The starting design was an 87-residue minibinder that laid its first two helices against a DnaT DNA-binding domain-containing protein from Cellvibrio. All structures and binding outcomes here were computed, not measured.

Target sequence: MKNVIPNDWQPQDATVQLLAQNGISREFTLNQVLEFRVYWSERGIRHHAWNSKFMKHVMHEWRRHEVEIAKGQSMHIMYSAWQPLQRAFDILAREGISHQFAQDQLPEFILYWMDRGDISNIWNSRFIQHVRYKVQNQQSASTKTSSMREQLTDRSWATTGGSNGIPKL

Starting binder: SRRDEQMAVLEAAVSAADELGDPMLPVVAATNRAFVRWSRRSSGPLTEEVLEAFVREGAANEPDKGLAEEFVRLAVEAYREQVRRNQ

This is the structural model for those sequences.
Amino acid sequence: MKNVIPNDWQPQDATVQLLAQNGISREFTLNQVLEFRVYWSERGIRHHAWNSKFMKHVMHEWRRHEVEIAKGQSMHIMYSAWQPLQRAFDILAREGISHQFAQDQLPEFILYWMDRGDISNIWNSRFIQHVRYKVQNQQSASTKTSSMREQLTDRSWATTGGSNGIPKL
Amino acid sequence: SRRDEQMAVLEAAVSAADELGDPMLPVVAATNRAFVRWSRRSSGPLTEEVLEAFVREGAANEPDKGLAEEFVRLAVEAYREQVRRNQ
Repeated sequence: MKNVIPNDWQPQDATVQLLAQNGISREFTLNQVLEFRVYWSERGIRHHAWNSKFMKHVMHEWRRHEVEIAKGQSMHIMYSAWQPLQRAFDILAREGISHQFAQDQLPEFILYWMDRGDISNIWNSRFIQHVRYKVQNQQSASTKTSSMREQLTDRSWATTGGSNGIPKL
Repeated sequence: SRRDEQMAVLEAAVSAADELGDPMLPVVAATNRAFVRWSRRSSGPLTEEVLEAFVREGAANEPDKGLAEEFVRLAVEAYREQVRRNQ
């Protein structure tokens, strides 16, 4: 059903999430709502797809915003189609980590960082550290059955051992 | 770049939903997921034929087959327009 945009219109949460999966932060998206409502309210246009129209508006504004970010740095937030450079896989291969194993870690890495919304220009370095952590954690879980500690929630820092990859007690 | 390609796919699908209605937003999300899966297994560039495949996959579960075909048509046309603008 077509309607004029409500004065208190807000995007559906699913719309905001889809934009975030495509590298447009929730903060940026929500900051567009006021201007979007004012623009369409003043025109009096009746429409039936306000969430889709809002997504088009946000993507347009984001492209302009990206130009300004690019002037400063090649920084960006994580997005669902992000791919590590081949060099990242080569570095891991020199450490004995297969391409397939590293590739398998990518979905979790992307999801974690998309949820956080950090802006970074070192995503490949973060990916390498993530894969190293997973190898070390996997080796610890398979070779040691000791402490049932729940200290996993914040194990985001770099390599813990670096020697033979087995953490000390 | 894959980022530019991801945005192009999203823009095409969203343009179709803008015409057909917000009930098509799950189809847009499914189209995005199809692109992401393809991008992980392929080194080739986005093309119109590849985009059409994503959009058809995204619309595959739409019970209204006429609506699904209209979504595909509109999304492909939106992508063609993007390509024309970029020359």

On the binder's first helix, Met7, Leu10 and Val14 covered a hydrophobic patch that included the target's Leu18, Ile24, Met55 and Met59, while Asp18 formed salt bridges with target Lys53 and Lys56. From the second helix, Asp22 hydrogen-bonded to target Asn51 and Ser52, and Asn32 to target Asn22. Each new design made one change to the best binder so far, called the parent.

Once alanine 17 was changed to valine, the predicted interaction was severely undermined. The alanine, on the first helix, had only grazed target Ala49 and Ser52, and the variant could not be placed reliably. A side chain that branches near the backbone may fit poorly here.

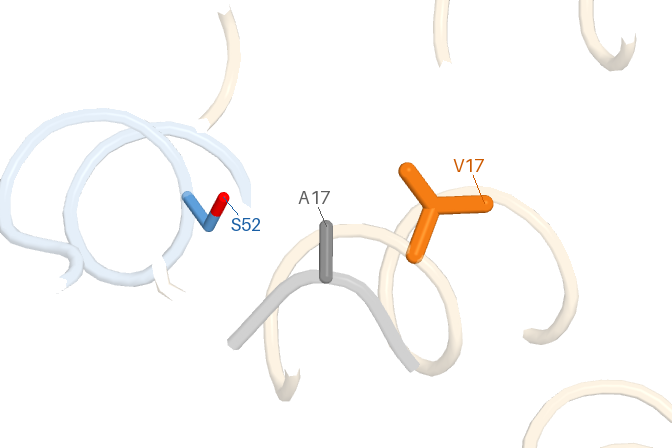
Alanine 17 to valine, overlaid on the parent's pose, with the old side chain gray, the new one orange and target Ser52 blue. In every panel, a dashed line is a polar contact in that particular model; only those that persist from model to model count as bonds in the text.

Versus the parent, the valine 14 to phenylalanine design was predicted to be a much weaker binder. Valine had nestled among target Ser52, Met55, Lys56 and Met59. No dependable binding arrangement emerged with phenylalanine, suggesting that the ring was too bulky for that space.

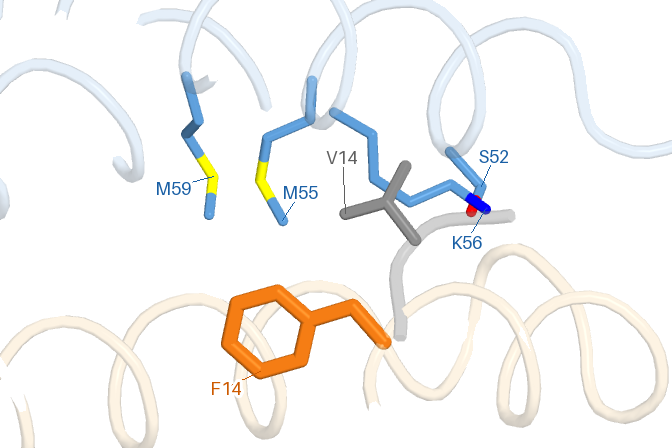
Valine 14 to phenylalanine among target Ser52, Met55, Lys56 and Met59.

For alanine 17 to threonine, the computed effect on binding was strongly unfavorable. Alanine's light contacts again gave way to an uncertain placement. Threonine shares valine's branched shape, and its hydroxyl apparently could not compensate.

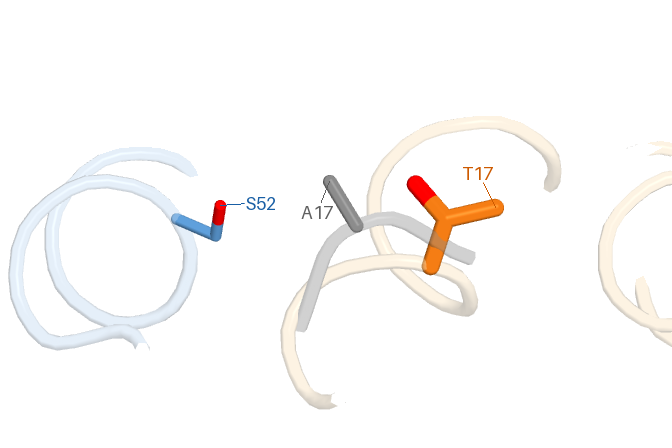
Alanine 17 to threonine beside target Ser52, overlaid on the parent's pose.

With leucine 25 changed to phenylalanine, the modelled grip loosened. This second-helix leucine had skimmed the surface, whereas the ring pressed against target Ala14, Thr15, Leu18 and Met55. However, binder Val14 lost contact with target Met59, and binder Val28 with target Leu18, so the ring may have settled in at its neighbors' expense.

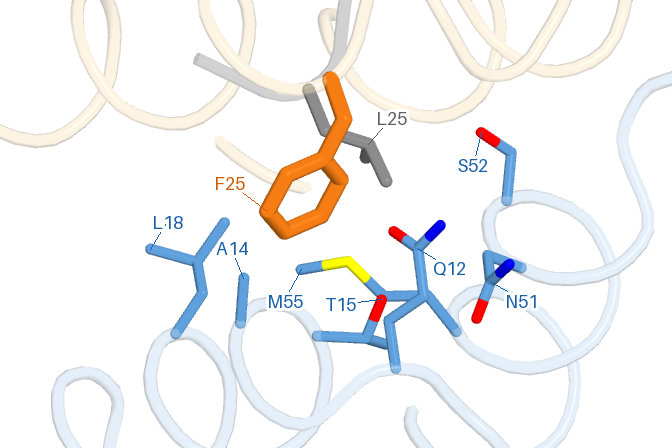
Leucine 25 to phenylalanine near target Ala14, Thr15, Leu18 and Met55.

According to the model, alanine 17 to serine likely enhanced binding. Serine turned a glancing contact with target Ser52 into a hydrogen bond, although binder Asp18 stopped packing against target Lys53. A small, unbranched side chain with a hydroxyl seemed to suit this polar neighbor, and the design became the parent.

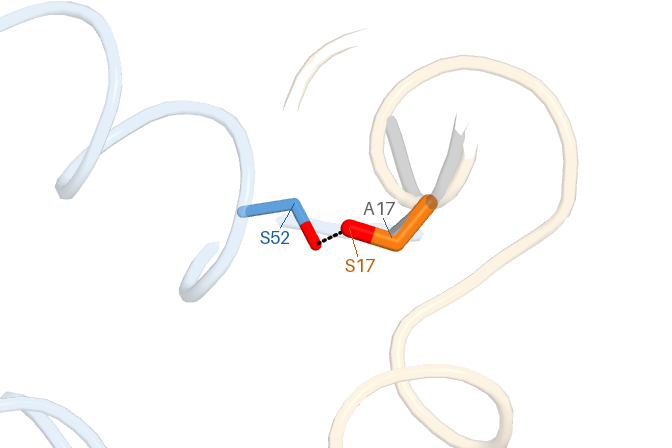
Alanine 17 to serine beside target Ser52.

The expected effect of asparagine 32 to histidine was much weaker binding. Asparagine had rested on target Leu18 and hydrogen-bonded to target Asn22. With histidine in this parent, the complex was too uncertain for its contacts to explain the loss.

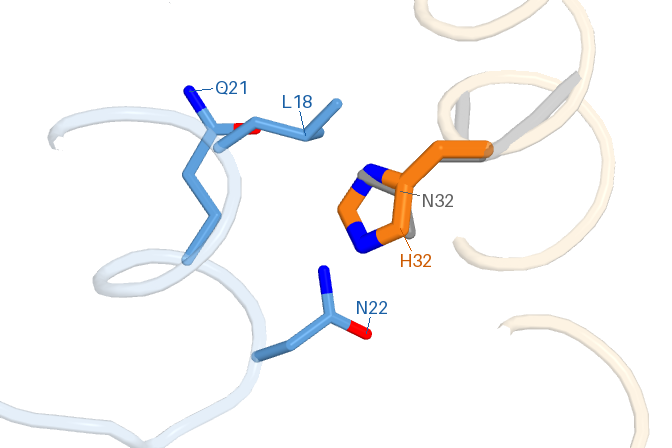
Asparagine 32 to histidine near target Leu18, Gln21 and Asn22, overlaid on the parent's pose.

Once serine 17 was changed to leucine, the modelled interaction was badly weakened. Leucine lay against target Ser52 but could not hydrogen-bond to it. Binder Asp18 picked up a bond to that serine while losing its salt bridge to target Lys53. Further away, binder Gln6 lost its bond to target Asn22, and binder Leu10 its contact with target Leu18, hinting that the whole helix had shifted.

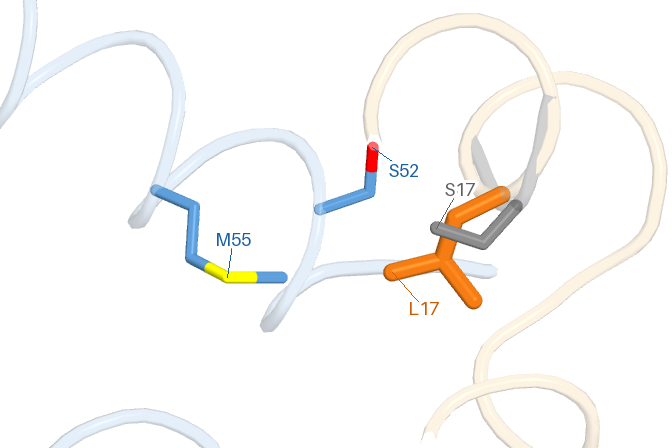
Serine 17 to leucine near target Ser52 and Met55, with the parent overlaid on the new pose.

Compared with the parent, the glutamate 19 to tyrosine design was predicted to bind about equally well. Both residues hydrogen-bonded to target His48 through the binder's backbone, which probably left the side chain little to do. The change was not kept.

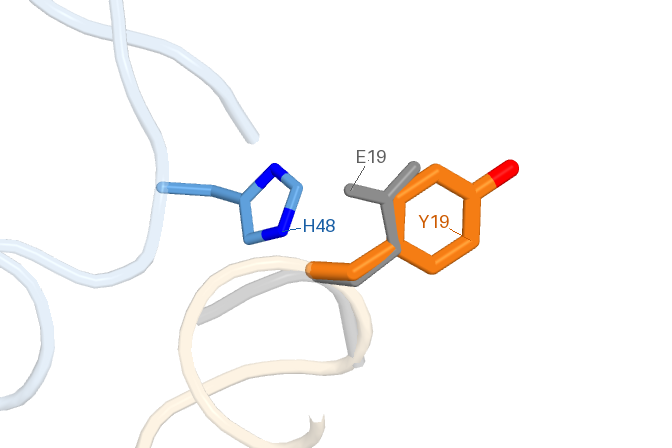
Glutamate 19 to tyrosine near target His48, with the parent overlaid on the new pose.

Serine 17 to tryptophan registered as unfavorable for predicted binding. The ring traded serine's hydrogen bond for packing against target Asn51, Ser52 and Met55. Binder Asp18 gained a bond to target Ser52 but lost one to His47, and binder Asp22 let go of target Ala49 and the Asn51 backbone. The broader packing may explain why tryptophan cost less than leucine despite being larger.

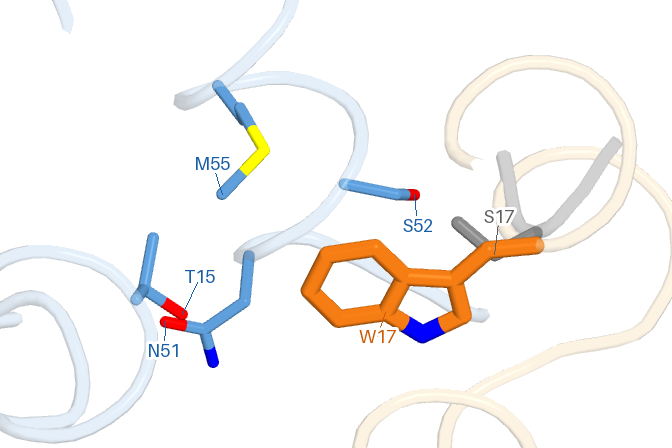
Serine 17 to tryptophan beside target Asn51, Ser52 and Met55.

With glutamate 11 changed to tyrosine, the predicted grip tightened. This first-helix glutamate had touched target Met59 and formed a salt bridge with target Arg63. Tyrosine gave up the bridge and lay against both Lys56 and Met59 of the target, while binder Asp18 regained its packing against target Lys53. An aromatic face over those long side chains was plausibly worth more than the charge pair. This design became the parent, carrying Ser17 with it.

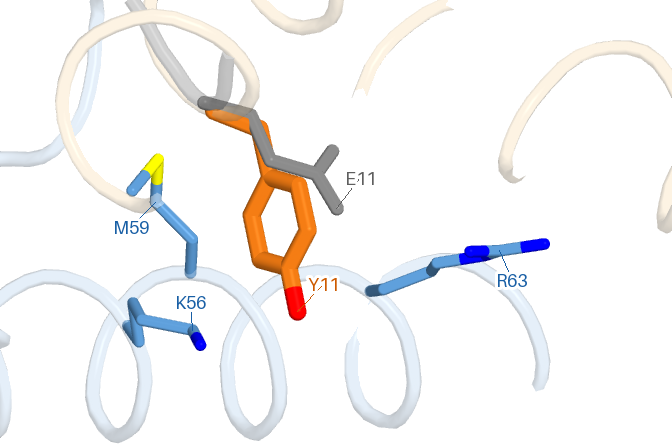
Glutamate 11 to tyrosine near target Lys56, Met59 and Arg63.

By the model's account, valine 14 to proline likely diminished binding. Valine had contacted target Ser52, Met55 and Lys56, whereas proline met Met55 and Met59. Contacts appeared elsewhere, including a salt bridge from binder Asp4 to target Arg63, but binder Gln6 lost target Asn22 and binder Met7 lost target Ile24. Proline cannot donate a backbone hydrogen bond and may have distorted the helix.

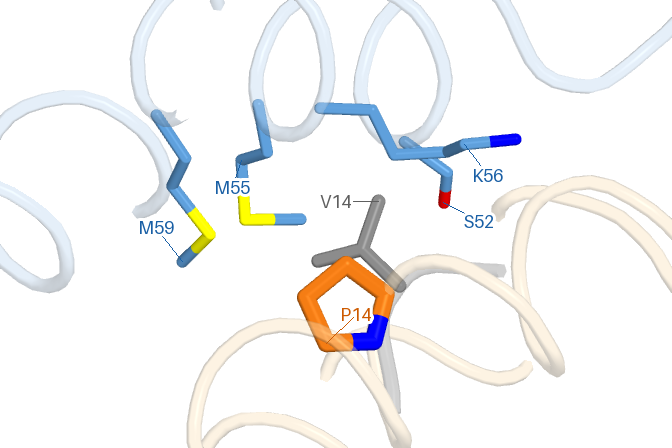
Valine 14 to proline among target Ser52, Met55, Lys56 and Met59, with the parent overlaid on the new pose.

The expected result of glutamate 19 to glutamine was binding neither clearly stronger nor weaker. Removing the charge left the backbone bond to target His48 intact, and the parent stayed as it was.

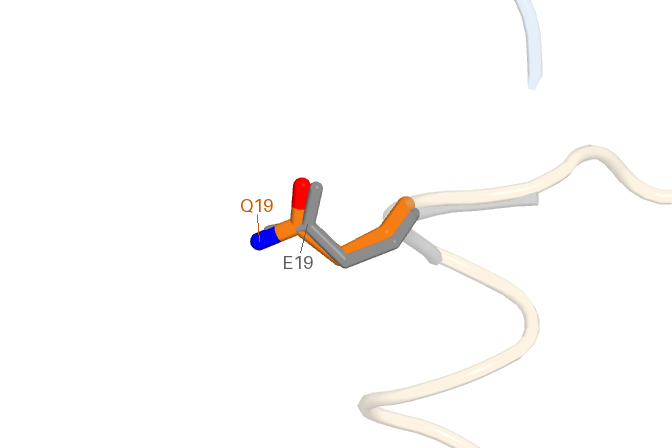
Glutamate 19 to glutamine, with no target residue near enough to show.

Once methionine 7 was changed to leucine, the computed interaction was roughly preserved. Methionine had leaned on target Asn22, Ile24 and Met59, while the shorter leucine only brushed those residues and Trp62. Close packing here seemed dispensable, though methionine was retained.

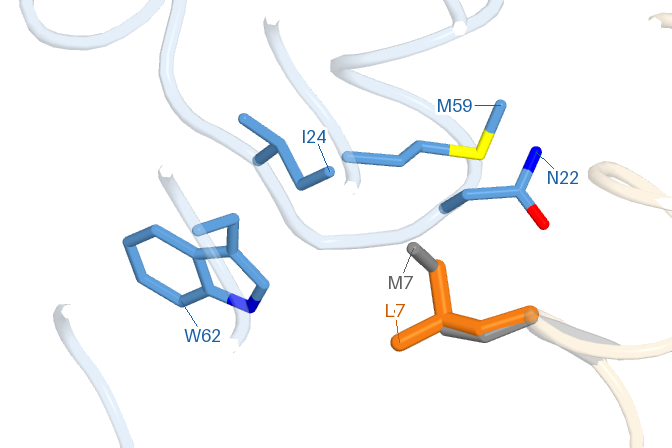
Methionine 7 to leucine near target Asn22, Ile24, Met59 and Trp62.

Against the parent, the glutamate 19 to arginine design was predicted to be the stronger binder. The backbone bond to target His48 was unchanged, so the contacts did not explain the gain. Reversing the charge may have helped through longer-range electrostatics. Arginine was carried forward.

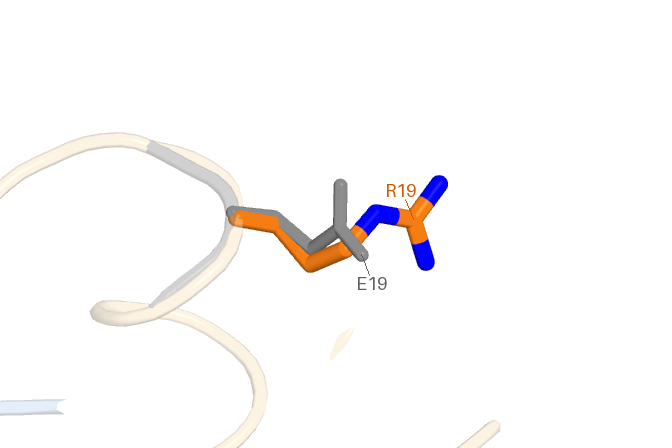
Glutamate 19 to arginine, with no target residue near enough to show.

For asparagine 32 to histidine, made in this newer parent, the computed effect on binding was about nil. Histidine reproduced asparagine's packing against target Leu18 and its hydrogen bond to target Asn22, but was not kept. The same change had been very costly before Tyr11 and Arg19 arrived, so tolerance here appeared to depend on the rest of the binder.

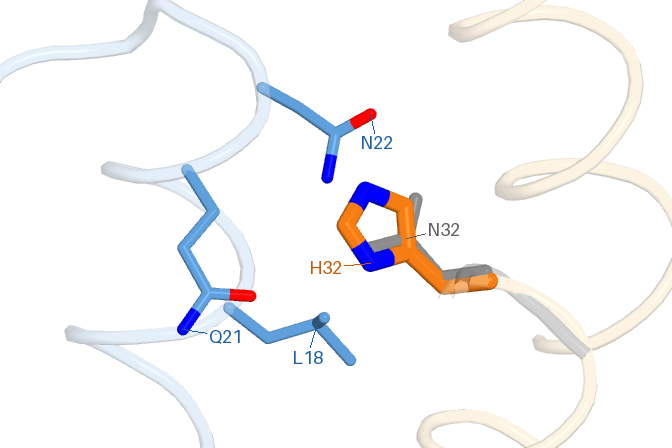
Asparagine 32 to histidine near target Leu18, Gln21 and Asn22.

The best design combined alanine 17 to serine, glutamate 11 to tyrosine and glutamate 19 to arginine. It was predicted to bind far better than the start, with a confidently modelled interface in which Tyr11 also touched and hydrogen-bonded to target His60.

Final binder: SRRDEQMAVLYAAVSASDRLGDPMLPVVAATNRAFVRWSRRSSGPLTEEVLEAFVREGAANEPDKGLAEEFVRLAVEAYREQVRRNQ

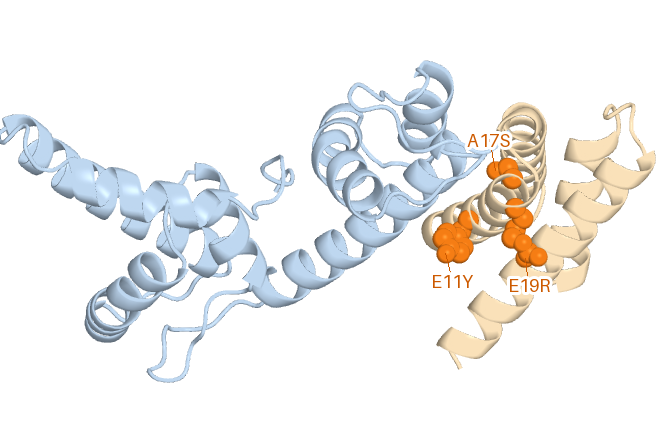
The final complex, with the target pale blue, the binder pale orange and the changed side chains Tyr11, Ser17 and Arg19 as orange spheres.

For this target, the predictions favored a hydrophobic strip of binder Met7, Leu10 and a compact Val14 over the patch around target Met55 and Met59, with tyrosine alongside at position 11. Polar binder residues held the edges: Gln6 and Asn32 bonded to target Asn22, Asp18 paired with target Lys53 and Lys56, and Asp22 bonded to target Asn51 and Ser52. Binder position 17 did best with serine's small hydroxyl, and position 19 with arginine, although only its backbone made contact. The changes to avoid were branched or bulky residues at 17, phenylalanine or proline at 14, and phenylalanine at 25, while histidine at 32 was a risk with no predicted gain.